Student: The target is a c-type cytochrome from Sphingomonas sp.: MRAVPLVAFMLASFTAPALASPDGKTIYARCAACHLPTGTGVPGAFPAFDGDFKRLLANPAGRRYLALVVIHGVSGTLTVDAKTYRGAMPPQQLDDAGVANVLNFIATGFAKAGKTYKPFTPAEVTRIRASGATLNSSAVAALHPLAGGN

The starting design is a 93-residue minibinder: ESYFERIVREAEEFAKDGEPFAIGFNIDALLNDNEDLFDSNSWGFLMYLPKKENVHFFFKDKDGKVRKLTVKAKEGSFKEIFRKKAEEAKKYL

Backbone model:
């Protein structure tokens, strides 16, 4: 009787961790160069997030505008909380989860969005990105007043 | 149009009105003309103050300190100012 040893070949499953998007606080570190760590911005140069941003979160056109600002940047002249802002914010190279994460961080941390706030999801950002795929930063600026920005 | 060329063109367009403006940018993306570098922490901005004819270049250094470089607008074109000040700023990144 020849016993053949069954050498169990243990495949070590090296599951590479899925590349997750950074959390919103981590992403915001790049935004803080202009908008500051406090989200207060620089009056006349870079808007704060505690007024107009909060109002834009309250409607679908405003949410679309905010996501497109992160995706494509914004360039031109805006009125934000009764102040004029002239210049350009560059586009951010973020995936849909990254865009959602940073907007949700700003919404809860600086805009003080309440318990009824519906977070951005990656799926919502995917739809918004597709809807605005051909917009440049100047075209994004034109959406601000249409979304009720002031 | 490259990233560097776009930033220069935007600054020139805003300057025509004789009013203050601010432009944010990624220093590494600007110097390398490569928007794939936008996820780096080398962000800065330029402020133009026409009444004093000042251009202020602001950025955070590697320690998180805000640094300011100032030139008179008459010392060069925006193209020269962006290139020279972005190169100077990189020494702190």
């Amino acid at each position: 009787m020849r016993a053949v040893p069954l050498v169990a070949f243990m495949l070590a499953s090296f599951t590479a961790p899925a590349l997750a998007s950074p959390d919103g606080k981590t992403i915001y570190a790049r935004c803080a160069a202009c908008h500051l760590p406090t989200g207060t911005g620089v009056p006349g140069a870079f808007p704060a997030f505690d007024g107009d941003f909060k109002r834009l979160l309250a409607n679908p056109a405003g949410r679309r505008y905010l996501a497109l600002v992160v995706i494509h940047g914004v360039s031109g002249t805006l009125t934000v909380d009764a102040k004029t802002y002239r210049g350009a914010m560059p586009p951010q190279q973020l995936d849909d989860a990254g865009v959602a994460n940073v907007l949700n961080f700003i919404a809860t941390g600086f805009a003080k969005a309440g318990k009824t706030y519906k977070p951005f999801t990656p799926a919502e950002v995917t739809r918004i990105r597709a809807s605005g795929a051909t917009l440049n930063s100047s075209a994004v600026a034109a959406l601000h007043p249409l979304a009720g920005g002031n | 149009e490259s990233y560097f060329e776009r930033i220069v063109r935007e600054a020139e367009e805003f300057a025509k009105d004789g009013e203050p403006f601010a432009i944010g940018f990624n220093i590494d993306a600007l110097l390398n003309d490569n928007e794939d570098l936008f996820d780096s922490n080398s962000w800065g901005f330029l402020m133009y103050l026409p009444k004093k004819e000042n251009v202020h270049f602001f950025f955070k250094d590697k320690d998180g300190k805000v640094r300011k470089l100032t030139v008179k607008a008459k010392e060069g074109s925006f193209k020269e100012i962006f290139r020279k000040k972005a190169e100077e700023a990189k020494k702190y990144l």

Where do they meet?

Tutor: The structures are computed, so every binding effect is a prediction, not a measurement. In the binder's first strand, Ala22 and Gly24 pair backbone to backbone with the target strand carrying Arg86 and Ala88. Binder Phe14, Asp17, Glu19, Pro20 and Phe21 surround that arginine. In the second strand, Trp43 rests against target Arg30, Pro90 and Gln92, and Phe45 against target Cys34 and Phe46.

Student: Take arginine in place of Glu10, leucine in place of Phe14, proline in place of Gly24 and threonine in place of Phe25. Glu10 and Phe25 only graze the target, Phe14 covers its Gly76, Arg86 and Gly87, and Gly24 bonds to its Ala88. How does this variant stack up against the parent, our best design so far?

Tutor: Far behind in predicted binding, with no reliable pose. Proline lacks the backbone hydrogen used in strand pairing, a plausible cause, though the edits aren't separated.

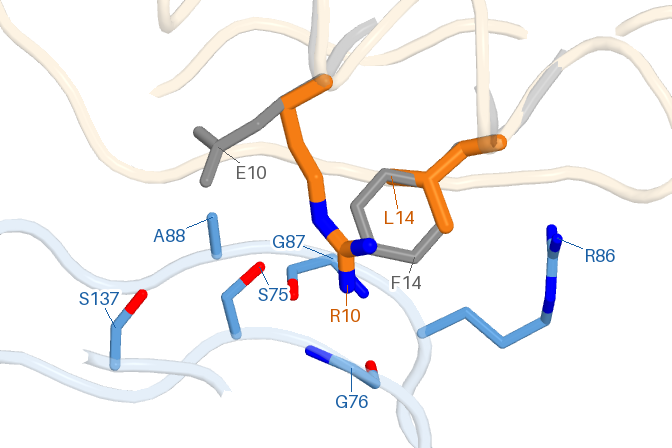
Leucine in place of Phe14 and arginine in place of Glu10, overlaid on the parent's pose near target Ser75, Arg86 and Ala88, with old side chains gray, new ones orange and target residues blue. Throughout, dashed lines are the polar contacts of just the one model drawn; the text counts only contacts that most of the models share.

Student: Met47, in the second strand, has no lasting target contact. Does phenylalanine in its place hurt binding?

Tutor: No, predicted binding is essentially unchanged, so the parent stays. The ring reaches target Ala45, apparently adding little by itself.

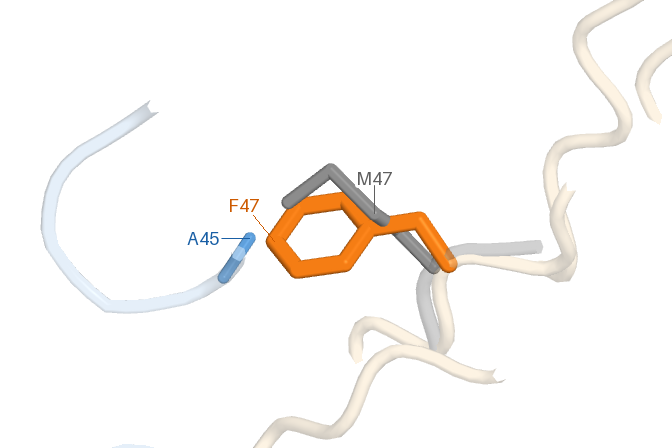
Phenylalanine in place of Met47, with target Ala45.

Student: Tyr3, in the first helix, also lacks a stable contact. Would phenylalanine in its place hurt?

Tutor: Yes, it's predicted to hurt. The new ring finds no partner either, while binder Phe38 loses target Pro91. The contacts don't explain that link.

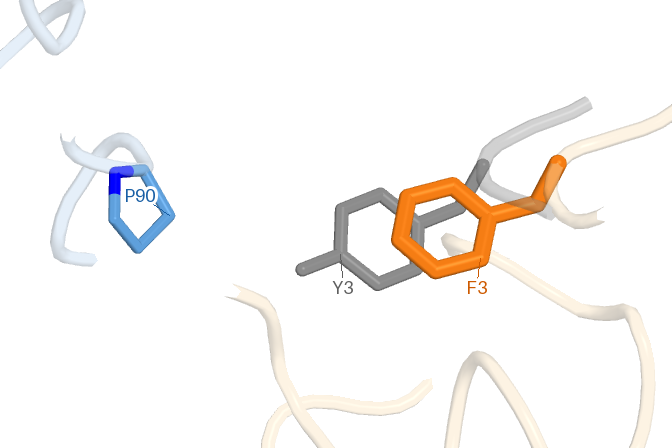
Phenylalanine in place of Tyr3, with target Pro90.

Student: Phe21, in the first strand, lies against target Arg86. Does binding rise with glutamate in its place?

Tutor: No, predicted binding falls sharply, and no dependable pose emerges. An opposite charge apparently cannot replace hydrophobic packing against that arginine.

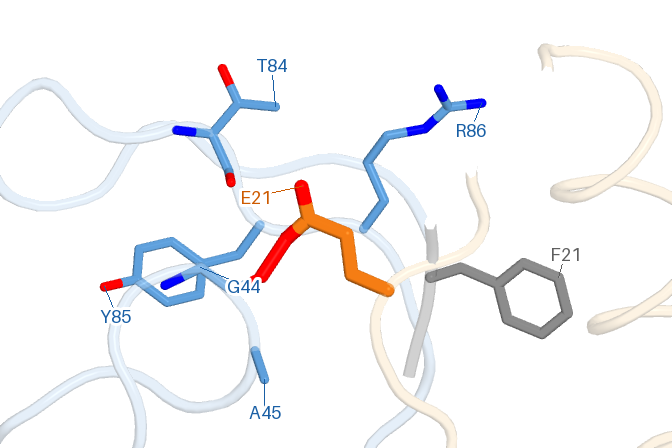
Glutamate in place of Phe21, near target Ala45, Tyr85 and Arg86.

Student: Give a verdict on glutamate in place of Phe14, the first-helix ring over target Gly76, Arg86 and Gly87: tighter, looser or the same?

Tutor: Much looser, by prediction, and the binder cannot be placed with confidence. Glycines expose flat backbone, which probably suits a ring better than a charge that needs water.

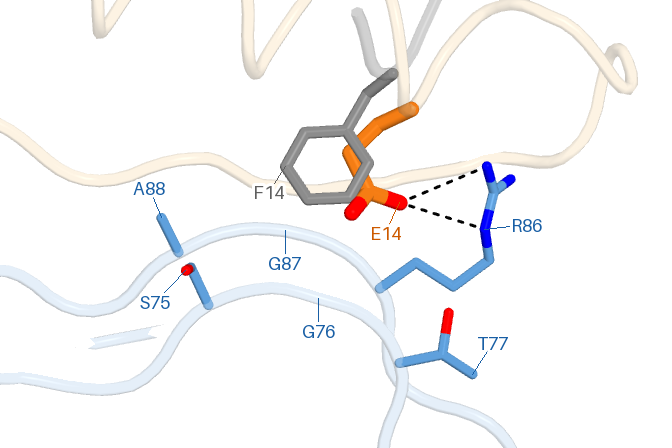
Glutamate in place of Phe14, near target Gly76, Arg86 and Gly87.

Student: Loop residue Phe38 leans on target Pro91 and Gln93. How does tryptophan in its place compare with the parent?

Tutor: It's predicted to fall behind. Tryptophan keeps both partners, but binder Trp43 loses target Arg30, so the larger ring may disturb nearby packing.

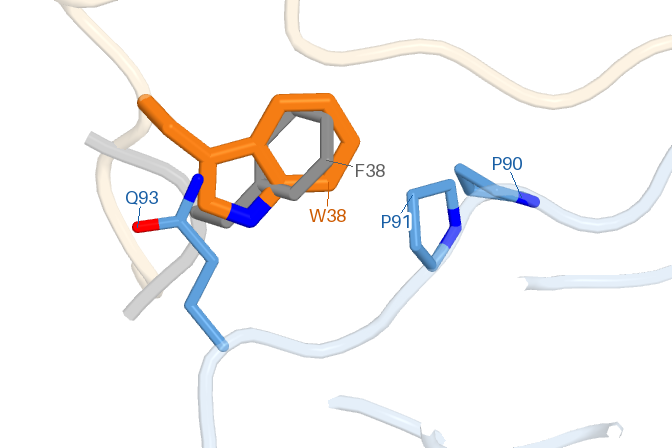
Tryptophan in place of Phe38, with target Pro90, Pro91 and Gln93.

Student: Asp17, in the first helix, forms a salt bridge with target Arg86. Does alanine in its place hurt?

Tutor: No, computed binding hardly changes, and the parent stays. Alanine only brushes the arginine, suggesting that the bridge is dispensable.

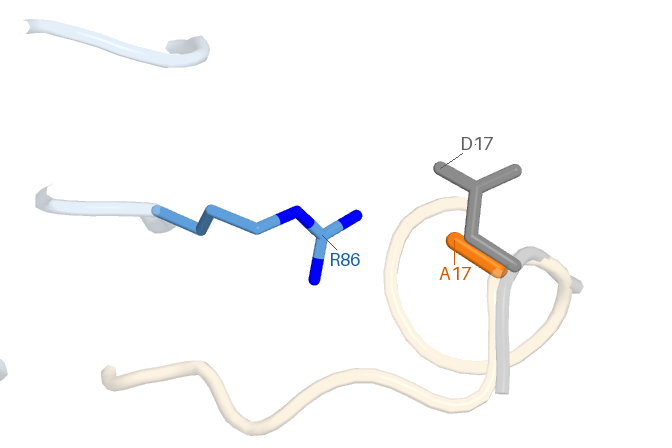
Alanine in place of Asp17, with target Arg86.

Student: Take methionine in place of Leu37, serine in place of Phe38, phenylalanine in place of Met47 and aspartate in place of Val66. Only Phe38 has steady contacts, with target Pro91 and Gln93. Would this hurt?

Tutor: No, it's expected to help, and this becomes the parent. In the loop, Met37 lies against target Gln93 and bonds to it, while Ser38 bonds to target Arg30 and Gln93, all through backbone hydrogen bonds. Phe47 meets target Ala45, and Asp66 has no regular partner. The loop may fit better, but no edit can take sole credit.

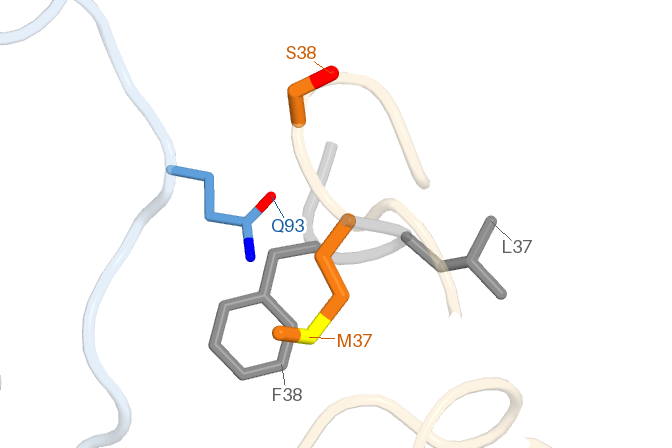
Serine in place of Phe38 and methionine in place of Leu37 near target Gln93, with the old binder overlaid on the new pose.

Student: Consider aspartate in place of Glu10, leucine in place of Phe21, valine in place of Ile23 and serine in place of Asp39. On the target, the old residues respectively hydrogen-bond to Ser75, press on Arg86, press on Ala88 and graze Arg30. Does binding rise?

Tutor: No, it's predicted to fall. Leu21 still meets target Arg86, but Asp10 loses the hydrogen bond, Val23 scarcely reaches target Ala88, and binder Phe14 stops packing against target Arg86 and Gly87. Shorter side chains may loosen this patch, despite some new contacts.

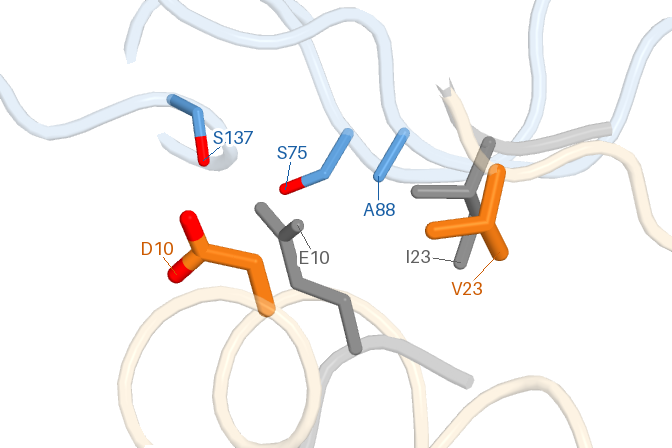
Aspartate in place of Glu10 and valine in place of Ile23 near target Ser75, Ala88 and Ser137, with the old binder overlaid on the new pose.

Student: Ser38 has backbone hydrogen bonds with target Arg30 and Gln93. With asparagine in its place, is binding tighter, looser or the same?

Tutor: About the same, as modelled, so serine stays. Asparagine rests on target Gln93 and bonds to its backbone, perhaps an even trade.

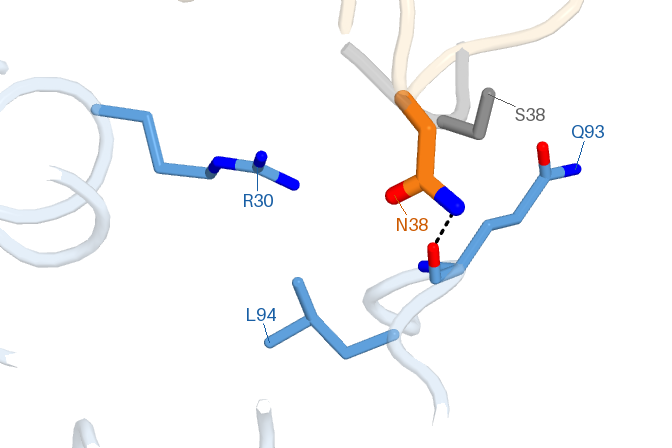
Asparagine in place of Ser38, with target Arg30, Gln93 and Leu94.

Student: Lys60, in the third strand, touches target Ala33 in the starting design but nothing consistently in the parent. How does methionine in its place stack up?

Tutor: Ahead in predicted binding, making it the new parent. Methionine settles against target Ala32, Ala33 and Pro37, a nonpolar patch that probably prefers an uncharged chain. Binder Glu35, Phe45 and Phe47 also gain target Gln93, Val42 and Gly44, respectively.

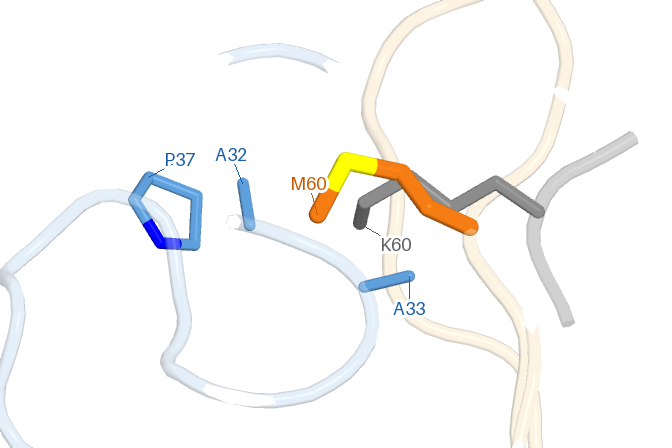
Methionine in place of Lys60, with target Ala32, Ala33 and Pro37.

Student: Take aspartate in place of Glu19, alanine in place of binder Gly44, leucine in place of Phe47 and glutamine in place of Met60. On the target, the old residues respectively hold Arg86, skim Ala33 and Cys34, cover Gly44 and Ala45, and fill that nonpolar patch. Does this hurt?

Tutor: Yes, predicted binding suffers. Asp19 keeps its partner and Ala44 stays marginal, but Leu47 hardly reaches target Ala45, and Gln60 leaves the patch. Lost nonpolar packing is a likely contributor.

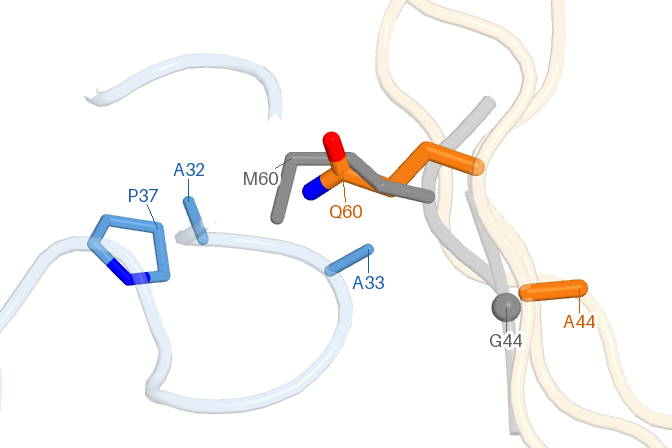
Glutamine in place of Met60 and alanine in place of binder Gly44, with target Ala32, Ala33 and Pro37.

Student: Lys79, in the third helix, has no persistent target contact. Would glutamate in its place hurt?

Tutor: Yes, it's expected to weaken binding. Glutamate has no such contact either, so the interface offers no explanation.

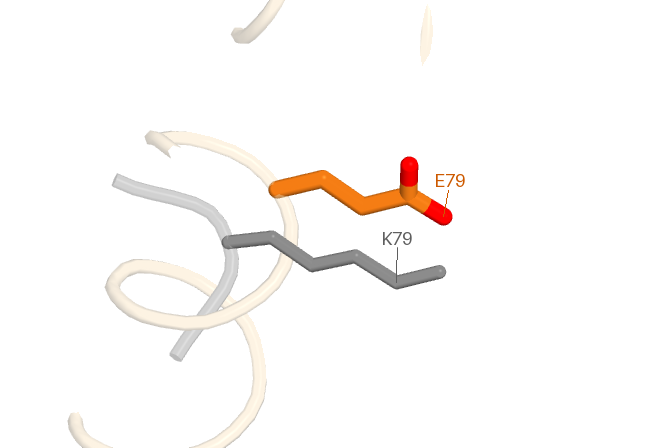
Glutamate in place of Lys79, with no target residue close enough to draw.

Student: Asp66, in the fourth strand, just brushes target Leu36. Does binding rise with serine in its place?

Tutor: Yes, predicted binding rises, and this becomes the parent. Serine makes no lasting contact. Removing a charge near nonpolar target residues might help, but the contacts don't establish that.

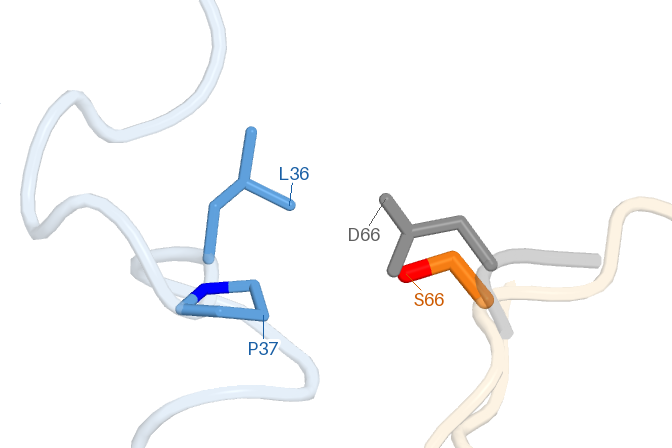
Serine in place of Asp66, with target Leu36 and Pro37.

Student: Consider tryptophan in place of Glu19, threonine in place of Glu35, aspartate in place of Ser38 and isoleucine in place of Phe45. Between them, the loop residues bond to target Arg86, Gln93 and Arg30, while Phe45 covers target Ala33, Cys34, Val42 and Phe46. What's the verdict?

Tutor: Much looser, by prediction. Trp19 keeps target Arg86, but Thr35 and Asp38 disengage, and Ile45 retains only target Cys34 and Phe46. Losses in both loop bonding and packing probably add up.

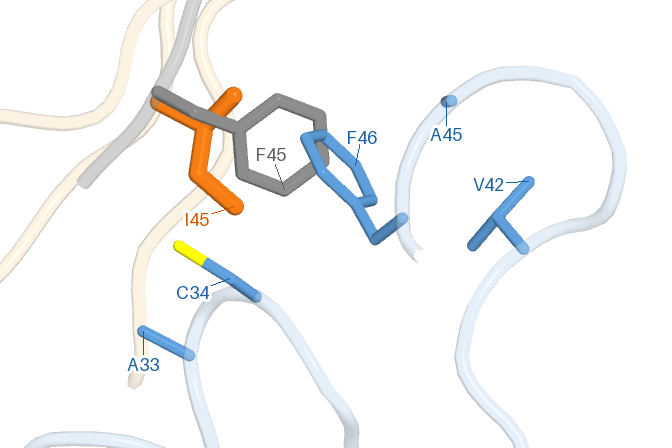
Isoleucine in place of Phe45, near target Ala33, Cys34, Val42 and Phe46.

Student: Take tyrosine in place of Glu10, arginine in place of Glu19, tyrosine in place of Asp36 and valine in place of Phe47. On the target, the old residues respectively graze Ala88, hold Arg86, graze Gln93, and cover Gly44 and Ala45. How does this compare with the parent?

Tutor: It's predicted to be far behind. Tyr10 gains contacts, including a hydrogen bond to target Ser137, but Arg19 puts positive charge beside target Arg86, Val47 loses its packing, and binder Glu35, Met37 and Ser38 lose hydrogen bonds. Repulsion and lost contacts may both contribute.

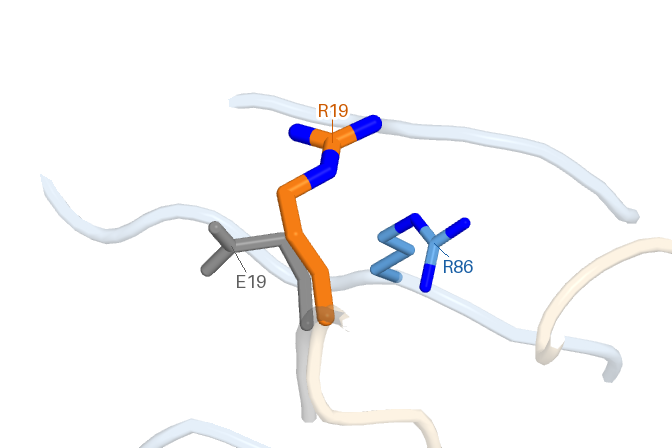
Arginine in place of Glu19, with target Arg86.

Student: Glu19 lies against target Arg86 and makes a backbone hydrogen bond with it. Does valine in its place hurt?

Tutor: No, computed binding is about level, so the parent stays. Valine keeps the packing without the bond. Binder Pro20 and Ile23 also lose contacts, perhaps offset by Phe14 and Asp17 settling against the arginine.

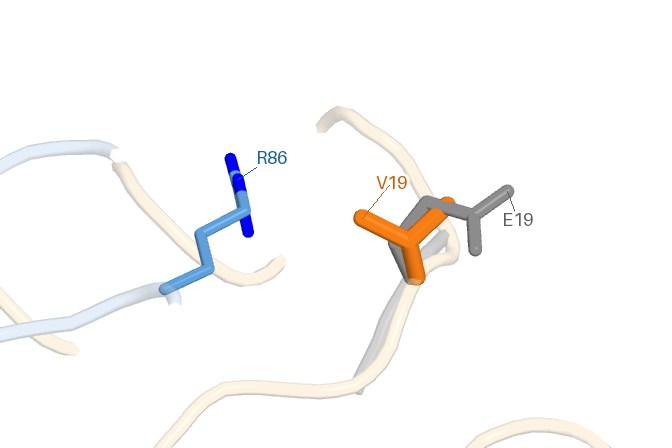
Valine in place of Glu19, with target Arg86.

Student: Which design is best overall?

Tutor: The one carrying Met37, Ser38, Phe47, Met60 and Ser66. It has a confidently modelled interface and is predicted to bind far better than the start: ESYFERIVREAEEFAKDGEPFAIGFNIDALLNDNEDMSDSNSWGFLFYLPKKENVHFFFMDKDGKSRKLTVKAKEGSFKEIFRKKAEEAKKYL

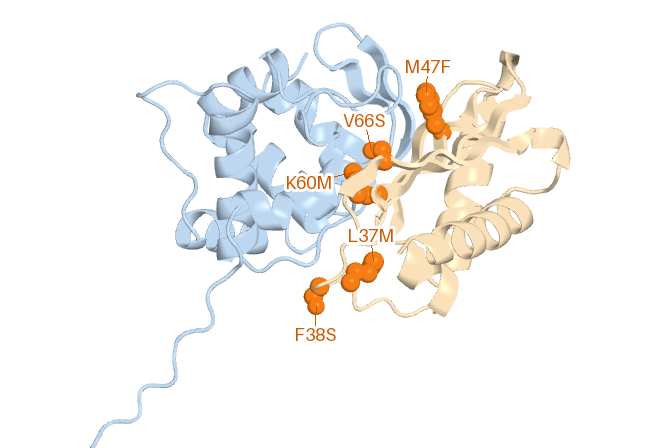
The final complex, with the target pale blue, the binder pale orange and side chains that differ from the start as orange spheres.

Student: What does this target want from a binder?

Tutor: The predictions favor strand pairing through binder Ala22 and Gly24, with phenylalanines at 14 and 21 beside target Arg86. Binder positions 17 and 19 need not be acidic. The favored design covers the target's nonpolar surface with aromatic Trp43, Phe45 and Phe47 and hydrophobic Met60, though among these only Met60 shows a gain alone. Its loop hydrogen-bonds to target Gln93, with a small polar residue, serine or asparagine, suiting position 38.

The predictions argue against glutamate at binder positions 14, 21 and 79, tryptophan at 38 and phenylalanine at 3. Less certainly, because these come in combinations, they disfavor proline at 24, positive charge at 19, smaller side chains at 23, 45 and 47, and glutamine at 60.